Q: What surface does this nanobody cover on its target, a bacterial type-5 uracil-DNA glycosylase?

A: It covers a patch of helix and adjoining loop, where leucines sit among charged and polar side chains. All structures and outcomes here are computed predictions, with nothing measured in the lab.

Q: Both chains are numbered sequentially, with no antibody scheme. The target is: MQKLNQKIIACERCPRLRRYCKEIATEKRRAFSHDIYWGKPVPNFGDSKAEIIVVGLAPAAHGGNRTGRMFTGDRSGDWLYRALYKAGFANQSKCIDIKDGLKLKNCMVTTVNHCAPPNNKPLPQEILNCQEYLDKTILETKPKAMVALGAIAWNAIYDYFRRQDLAPSPKPKFAHGKSFLSRDRIFVVGSYHPSQQNTFTKRLTEEMLDSVFSLLQKQIT

The starting nanobody is: QVQLVESGGGLVQPGGSLRLSCAASGSTFFLHRMGWYRQAPGEQRESVASMNYPGFAKYADSVKGRFTISRDNAKNTVALQMNSLKPEDTAVYYCHARAYRGSTELHYWGQGTQVTVSS

Predicted starting complex, target first:
């Protein structure tokens, strides 16, 4: 995992995303004008021997791109790490920066893209450019279960299994709480992403997110 | 660019054993599936055994229980242990690997190694 994270941090495969991350790190948001932004591709976070992997979309421009840790420094991270803490996958719910003492238990957090995209919308080619890192994360971690946060993550996980000849057929459509089992018996469950839009509109509630992790816990015990 | 090099072919008596090995070298991408095909004179090339990167094997019905495929991902090698060999197993055995570059499926082949089962 350490070597994979070093390759992720050094990646230059997506010029549009690399420029955007650097520009955001220089310009900053007023609330964080005194911060030193990370501005680099964001590495995987958590237990390298985890039984579960959580797959998000990408770092947020003023979240992970600022803090250098997945889901750290924004609302989606506050929601995710609170749910992980309640489910016993984290030592605390507090998630501010890399010095906050947060450690994951039996959980790895990764994303489809390791660089923040403009408008949270990576291009199809950028997803393909980053595909290798998701594949290596899954292969090195050897999980029993996975959570897809949103449809892009769901599709990326399914495509990983398709490339390994392990995907179920026909392809299950993404929905919150929808699940499938790979042919090598890895359980995959979908959740709405804990984005600002989904959480402010109550499309995703904390109860809904907690239920996803409860279901996943039952599959690995 | 990936290159596949086979070894371990030869002549053996019926009921004997051979171990084929294949080493992959070249560009750094995953070999999502590695395995073996064989071709006897006048026949079409057929799949014998293959293994995906996590270690899940597929076997042709004609070799199940007699052949065992194994894979070492650190060395990018695949091996085929062939036991209880029959004259019908006589063929050229080709190492094969499948990979992806983005959405494009790529196929790589070795030069082949002869296996002959004869008294």
């Amino acid at each position: 995992m350490q070597k994979l994270n070093q390759k992720i941090i050094a990646c230059e495969r997506c010029p549009r995303l690399r420029r955007y991350c650097k520009e955001i790190a220089t310009e900053k948001r007023r609330a964080f004008s005194h911060d030193i932004y990370w501005g680099k591709p964001v590495p995987n976070f958590g237990d390298s021997k985890a039984e579960i992997i959580v797959v998000g979309l990408a770092p947020a421009a003023h979240g992970g791109n600022r803090t250098g840790r997945m889901f750290t420094g924004d609302r989606s991270g506050d929601w995710l790490y609170r749910a992980l803490y309640k489910a016993g996958f984290a030592n605390q719910s507090k998630c501010i920066d890399i010095k906050d003492g947060l450690k994951l238990k039996n959980c790895m957090v990764t994303t489809v893209n390791h660089c923040a995209p403009p408008n949270n919308k990576p291009l199809p080619q950028e997803i393909l450019n980053c595909q290798e890192y998701l594949d290596k994360t899954i292969l090195e971690t050897k999980p029993k279960a996975m959570v897809a946060l949103g449809a892009i993550a769901w599709n990326a996980i399914y495509d990983y299994f398709r490339r390994q000849d392990l995907a179920p057929s026909p392809k299950p459509k993404f929905a919150h709480g929808k699940s499938f089992l790979s042919r090598d018996r890895i359980f995959v469950v979908g959740s709405y992403h804990p984005s600002q839009q989904n959480t402010f509109t109550k499309r995703l509630t904390e109860e809904m997110l907690d239920s996803v992790f409860s279901l996943l816990q039952k599959q690995i015990t | 660019q990936v290159q596949l090099v086979e070894s371990g072919g030869g002549l053996v008596q019926p009921g004997g054993s051979l171990r084929l090995s294949c080493a992959a070298s070249g560009s750094t991408f995953f070999l999502h599936r590695m395995g073996w095909y064989r071709q006897a004179p006048g026949e079409q090339r057929e799949s014998v055994a293959s293994m995906n990167y996590p270690g899940f094997a597929k076997y042709a019905d004609s070799v199940k229980g007699r052949f065992t495929i194994s894979r070492d991902n650190a060395k990018n090698t695949v091996a085929l242990q062939m036991n209880s060999l029959k004259p019908e197993d006589t063929a050229v055995y080709y190492c094969h690997a499948r990979a992806y570059r983005g959405s494009t499926e790529l196929h790589y082949w070795g030069q082949g190694t002869q296996v002959t089962v004869s008294s």

What does the swap Phe30Leu do in CDR1?

A: It is expected to help greatly, and becomes the running best. Phe30 lies against the target's Lys136 and Leu139. Leucine keeps only Leu139, while the backbone of binder Tyr53 gains a hydrogen bond to target Gln164. A smaller hydrophobic side chain may let the neighbouring loop settle closer.

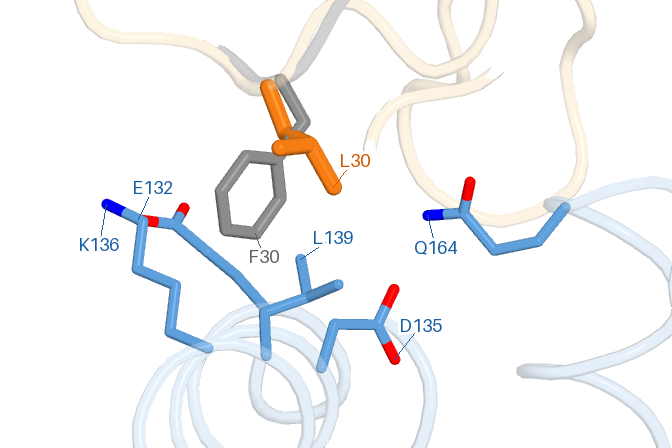
Phe30Leu near target Lys136, Leu139 and Gln164, with the old side chain gray, the new one orange and target residues blue. These views use one predicted model apiece and draw its polar contacts as dashes; the text goes by what most predictions agree on, which may be fewer bonds.

Q: And Phe29Leu, next door?

A: No real change is expected, so it is not kept. Neither side chain holds a steady contact with the target, though binder Ser103 settles against target Leu128.

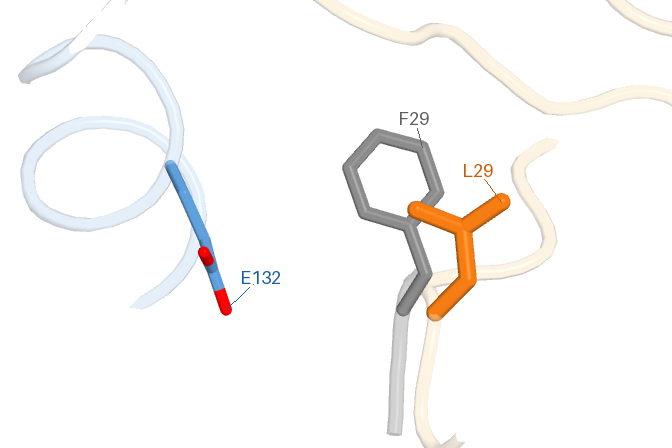
Phe29Leu, shown with target Glu132.

Q: What about Phe56Glu in CDR2?

A: The prediction stays level, and phenylalanine remains. Both residues rest against target Leu166, which suggests that this contact does not require a ring.

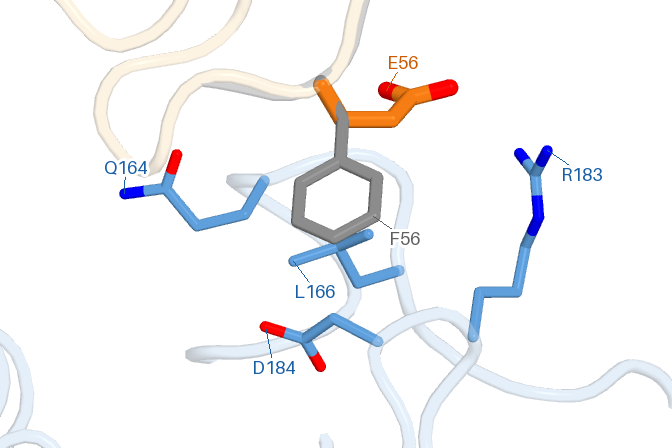
Phe56Glu beside target Leu166, Arg183 and Asp184.

Q: How does Phe56Tyr+Ser103Val fare?

A: The pair is expected to hurt and is dropped. Tyrosine only grazes target Leu166, where phenylalanine sits firmly, while valine in CDR3 makes fuller contact with target Leu128 than serine does. The loosened contact may be the cost, but this step cannot separate the swaps.

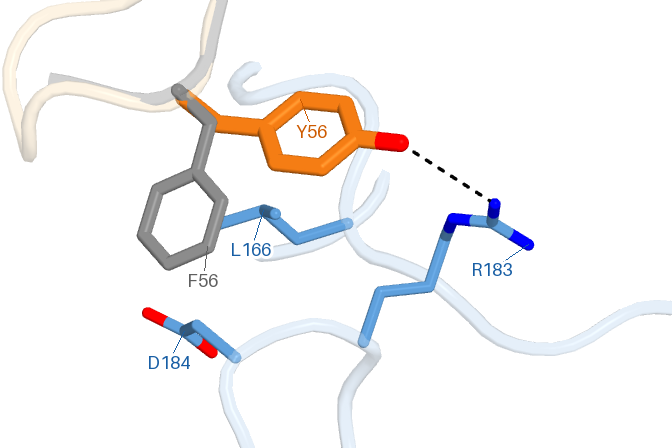
Phe56Tyr near target Leu166, Arg183 and Asp184.

Q: What comes of Lys58Arg in CDR2?

A: It is expected to be neutral and is left out. Lysine just brushes target Asp165, whereas arginine lies against it and forms a salt bridge. It also approaches the target's positive Arg183, so attraction and repulsion may cancel.

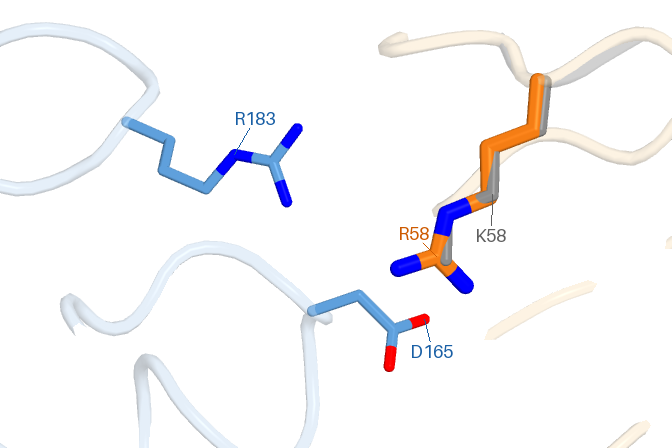
Lys58Arg with target Asp165 and Arg183.

Q: And Leu30Arg?

A: That is expected to hurt badly, so leucine stays. Arginine gives up target Leu139 and only skims Gln131. The backbone hydrogen bonds from binder Tyr53 to target Gln164 and binder Gly102 to target Gln131 both disappear. A long, charged side chain seems a poor match for this hydrophobic spot.

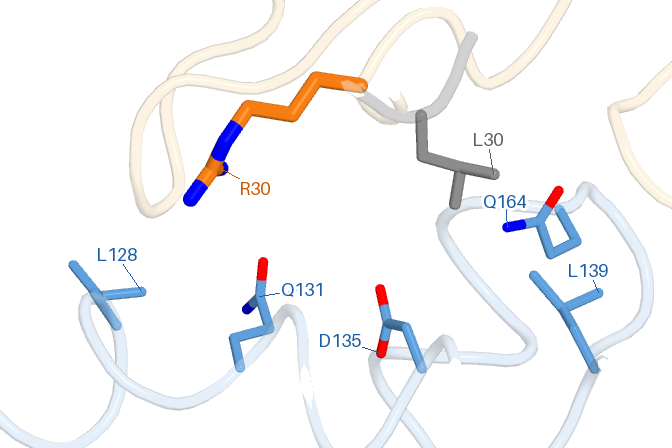
Leu30Arg among target Gln131, Asp135, Leu139 and Gln164.

Q: What does Ser103Asp do?

A: Predicted binding is about the same, and serine stays. Aspartate sits more fully against target Leu128, but a leucine offers its charge no partner.

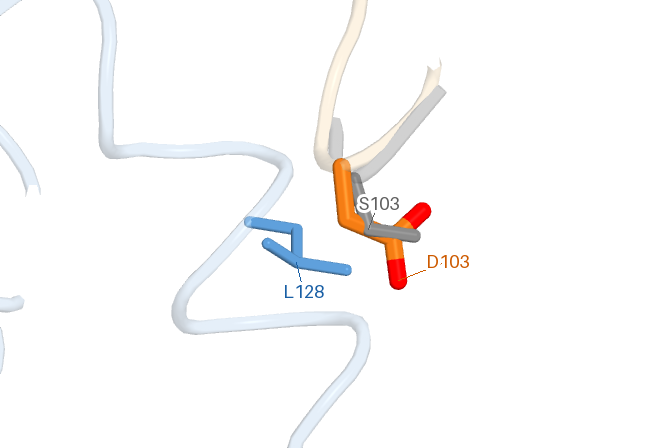
Ser103Asp beside target Leu128.

Q: And its CDR3 neighbour, with Gly102Asp?

A: This swap is expected to hurt severely and is discarded. Glycine's backbone hydrogen bond to target Gln131 gives way to a salt bridge with target Arg13. The loop may need glycine's small size or flexibility to make that bond, and the new charge pair evidently does not compensate.

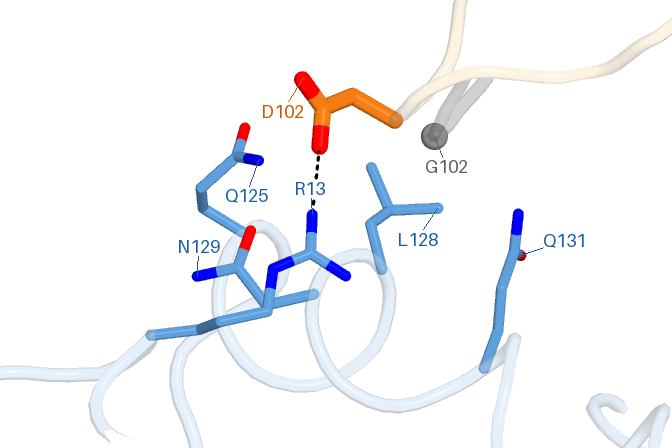
Gly102Asp with target Arg13, Leu128 and Gln131.

Q: What about His32Tyr in CDR1?

A: It is expected to help, and joins Phe30Leu in the running best. Histidine rests against target Arg163. Tyrosine keeps that contact and also reaches Asp135, lying against it and forming a hydrogen bond, as suits a longer aromatic with a polar tip. The loop shifts too: binder Phe29 meets target Lys7, Glu132 and Lys136, while binder Leu30 leaves target Leu139.

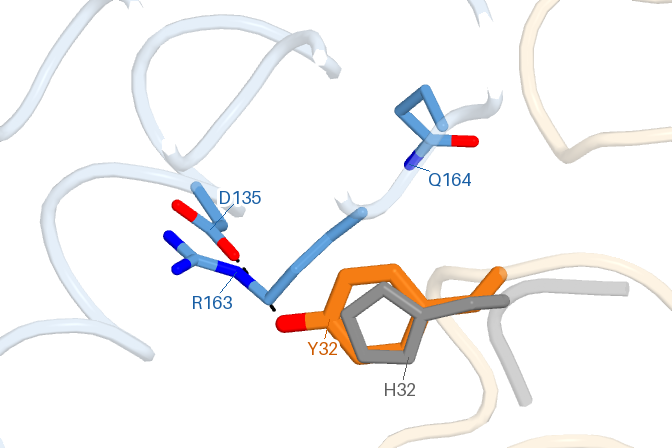
His32Tyr with target Asp135, Arg163 and Gln164.

Q: What happens with Tyr32Ser?

A: Serine is expected to hurt, so tyrosine stays. It loses target Asp135 and only grazes Arg163 and Gln164, probably because it is too short. Binder Leu30 returns to target Leu139, but binder Phe29 loses its contacts.

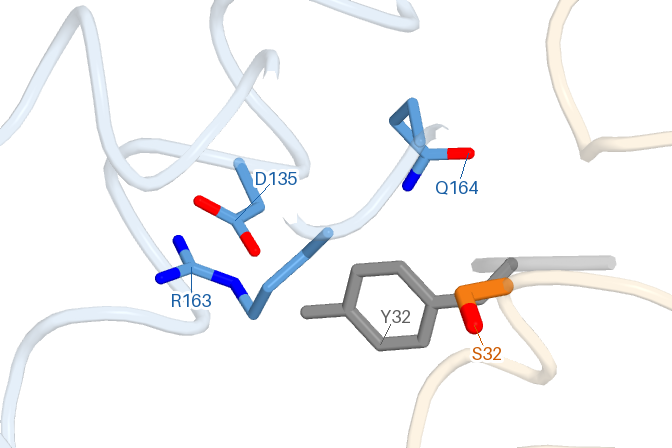
Tyr32Ser near target Asp135, Arg163 and Gln164.

Q: And Phe29Tyr?

A: It is expected to make little difference and is not adopted. Phenylalanine lies against target Lys7, Glu132 and Lys136, whereas tyrosine merely brushes Glu132. Binder Leu31 loses its hold on target Lys136, Leu139 and Gln164, but binder Leu30 picks up Glu132 and Leu139, and binder Tyr32 picks up Gln164. CDR1 seems to trade one set of contacts for another.

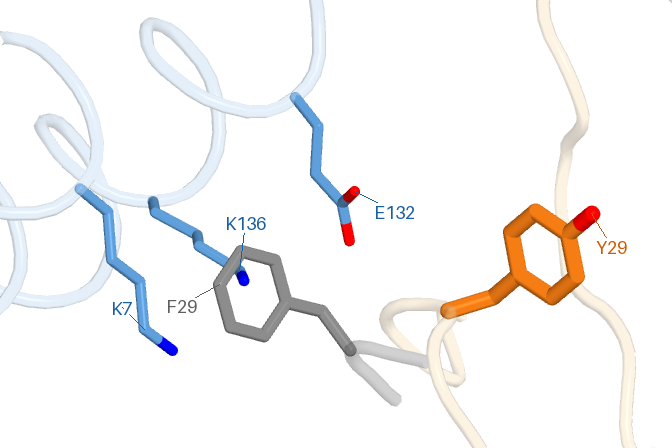
Phe29Tyr with target Lys7, Glu132 and Lys136.

Q: How does Tyr32Asn fare?

A: It is expected to hurt and is set aside. Like serine, asparagine misses target Asp135 and hardly meets Arg163 or Gln164, with the same shifts at binder Phe29 and Leu30. Hydrogen-bonding ability apparently counts for little without reach.

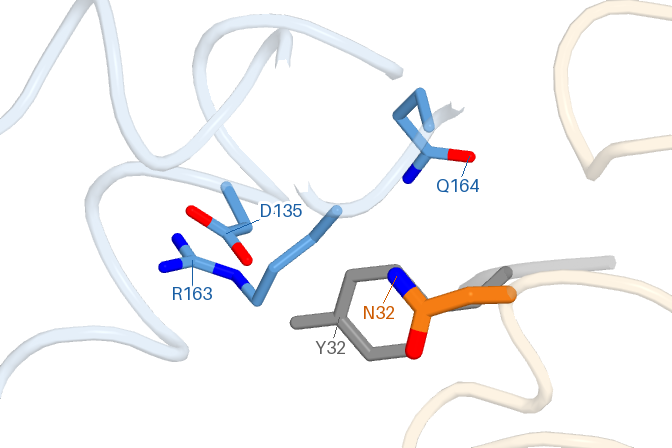
Tyr32Asn near target Asp135, Arg163 and Gln164.

Q: What about Tyr53Gln+Phe56Ile in CDR2?

A: Together they are expected to help, and both enter the running best. Glutamine keeps tyrosine's contact with target Leu139 and its backbone bond to Gln164, and adds a side-chain hydrogen bond to Gln164, a natural pairing of amides. Isoleucine lies against target Asp184 instead of Leu166. In CDR1, Leu30 takes over target Glu132 and Lys136 as Phe29 lets go, and Tyr32 gains target Gln164. Neither swap can be credited alone.

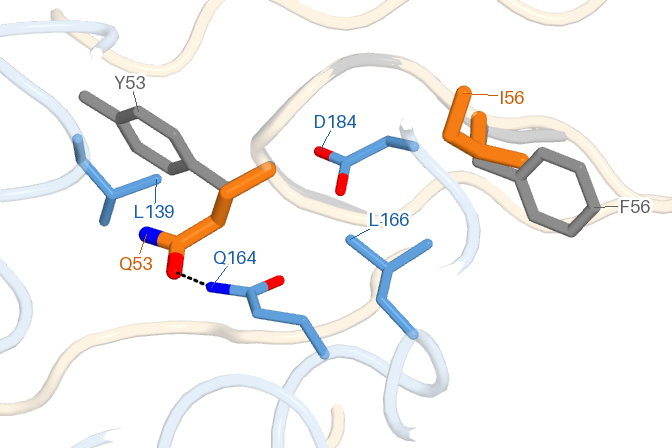
Tyr53Gln+Phe56Ile with target Leu139, Gln164, Leu166 and Asp184.

Q: And Leu30Arg+Gln53Tyr?

A: That combination is expected to hurt greatly, and neither swap is kept. Leucine nestles among target Glu132, Asp135, Lys136 and Leu139, but arginine retains only Lys136, whose charge it shares. Tyrosine gives up the side-chain bond to target Gln164. Binder Tyr32, Pro54 and Gly102 also loosen from target Asp135, Leu166 and Gln131, respectively. Leu30Arg is very costly alone, so it plausibly explains much of this.

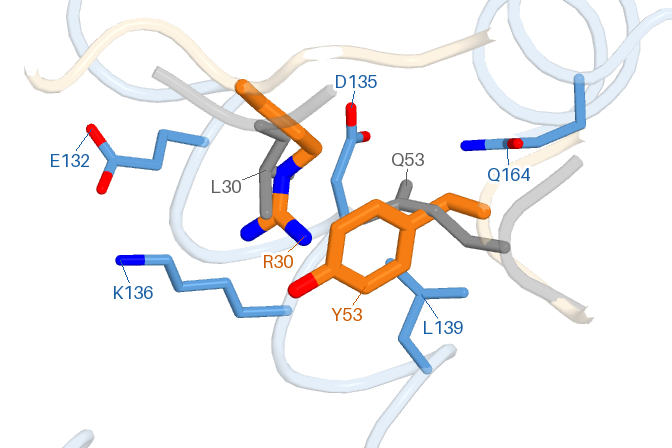
Leu30Arg+Gln53Tyr with target Glu132, Asp135, Lys136, Leu139 and Gln164.

Q: What does Tyr32Arg do?

A: It is expected to hurt badly, and tyrosine remains. Arginine forms a salt bridge with target Asp135, but replaces the snug contacts at Arg163 and Gln164 with a positive charge close to Arg163. Binder Phe29 takes target Glu132 and Lys136 back from Leu30, and the Gly102 bond to target Gln131 is lost. Repulsion and the disturbed fit probably outweigh the salt bridge.

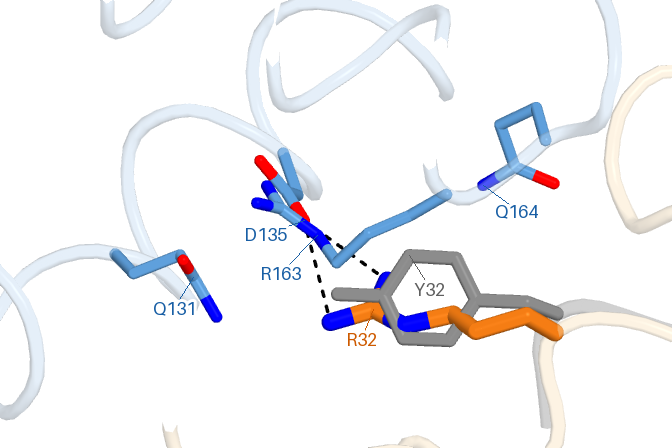
Tyr32Arg with target Gln131, Asp135, Arg163 and Gln164.

Q: Which design comes out best overall?

A: The one carrying Phe30Leu+His32Tyr+Tyr53Gln+Phe56Ile, which is predicted to bind far better than the start, with a confidently modelled interface. Its sequence is: QVQLVESGGGLVQPGGSLRLSCAASGSTFLLYRMGWYRQAPGEQRESVASMNQPGIAKYADSVKGRFTISRDNAKNTVALQMNSLKPEDTAVYYCHARAYRGSTELHYWGQGTQVTVSS

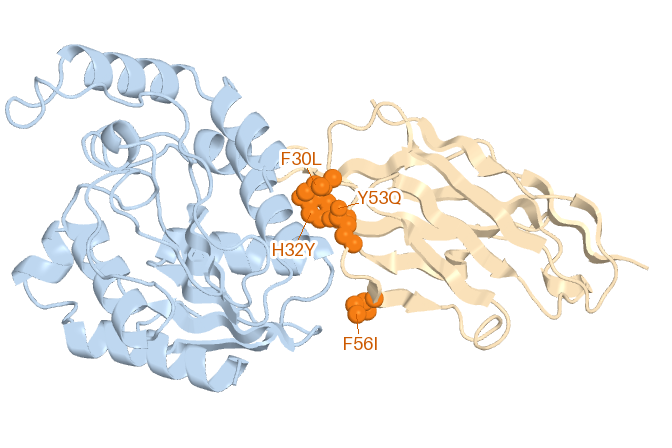
The whole final complex, with the target pale blue, the binder pale orange and side chains that differ from the start as orange spheres.

Q: What does this target want from a binder?

A: In CDR1, the predictions favor a compact hydrophobic leucine at position 30, near target Leu139, and a tyrosine at 32 that spans target Asp135 and Arg163. In CDR2 they favor Gln53, hydrogen-bonded to target Gln164, together with Ile56. In CDR3 they favor Gly102, whose backbone bond to target Gln131 is missing in every large setback.

Binder Arg33 and Arg98 form salt bridges with target Asp165, while binder Asn52, Pro54 and Tyr100 engage target Gln164 and Arg163. These are never varied, so their importance is inferred from contacts alone. Binder positions 29, 58 and 103 tolerate the single swaps tried.

The predictions disfavor arginine at 30 or 32, short polar side chains at 32 and aspartate at 102. On this surface of mixed charges, they favor close fit and preserved hydrogen bonds over an added salt bridge.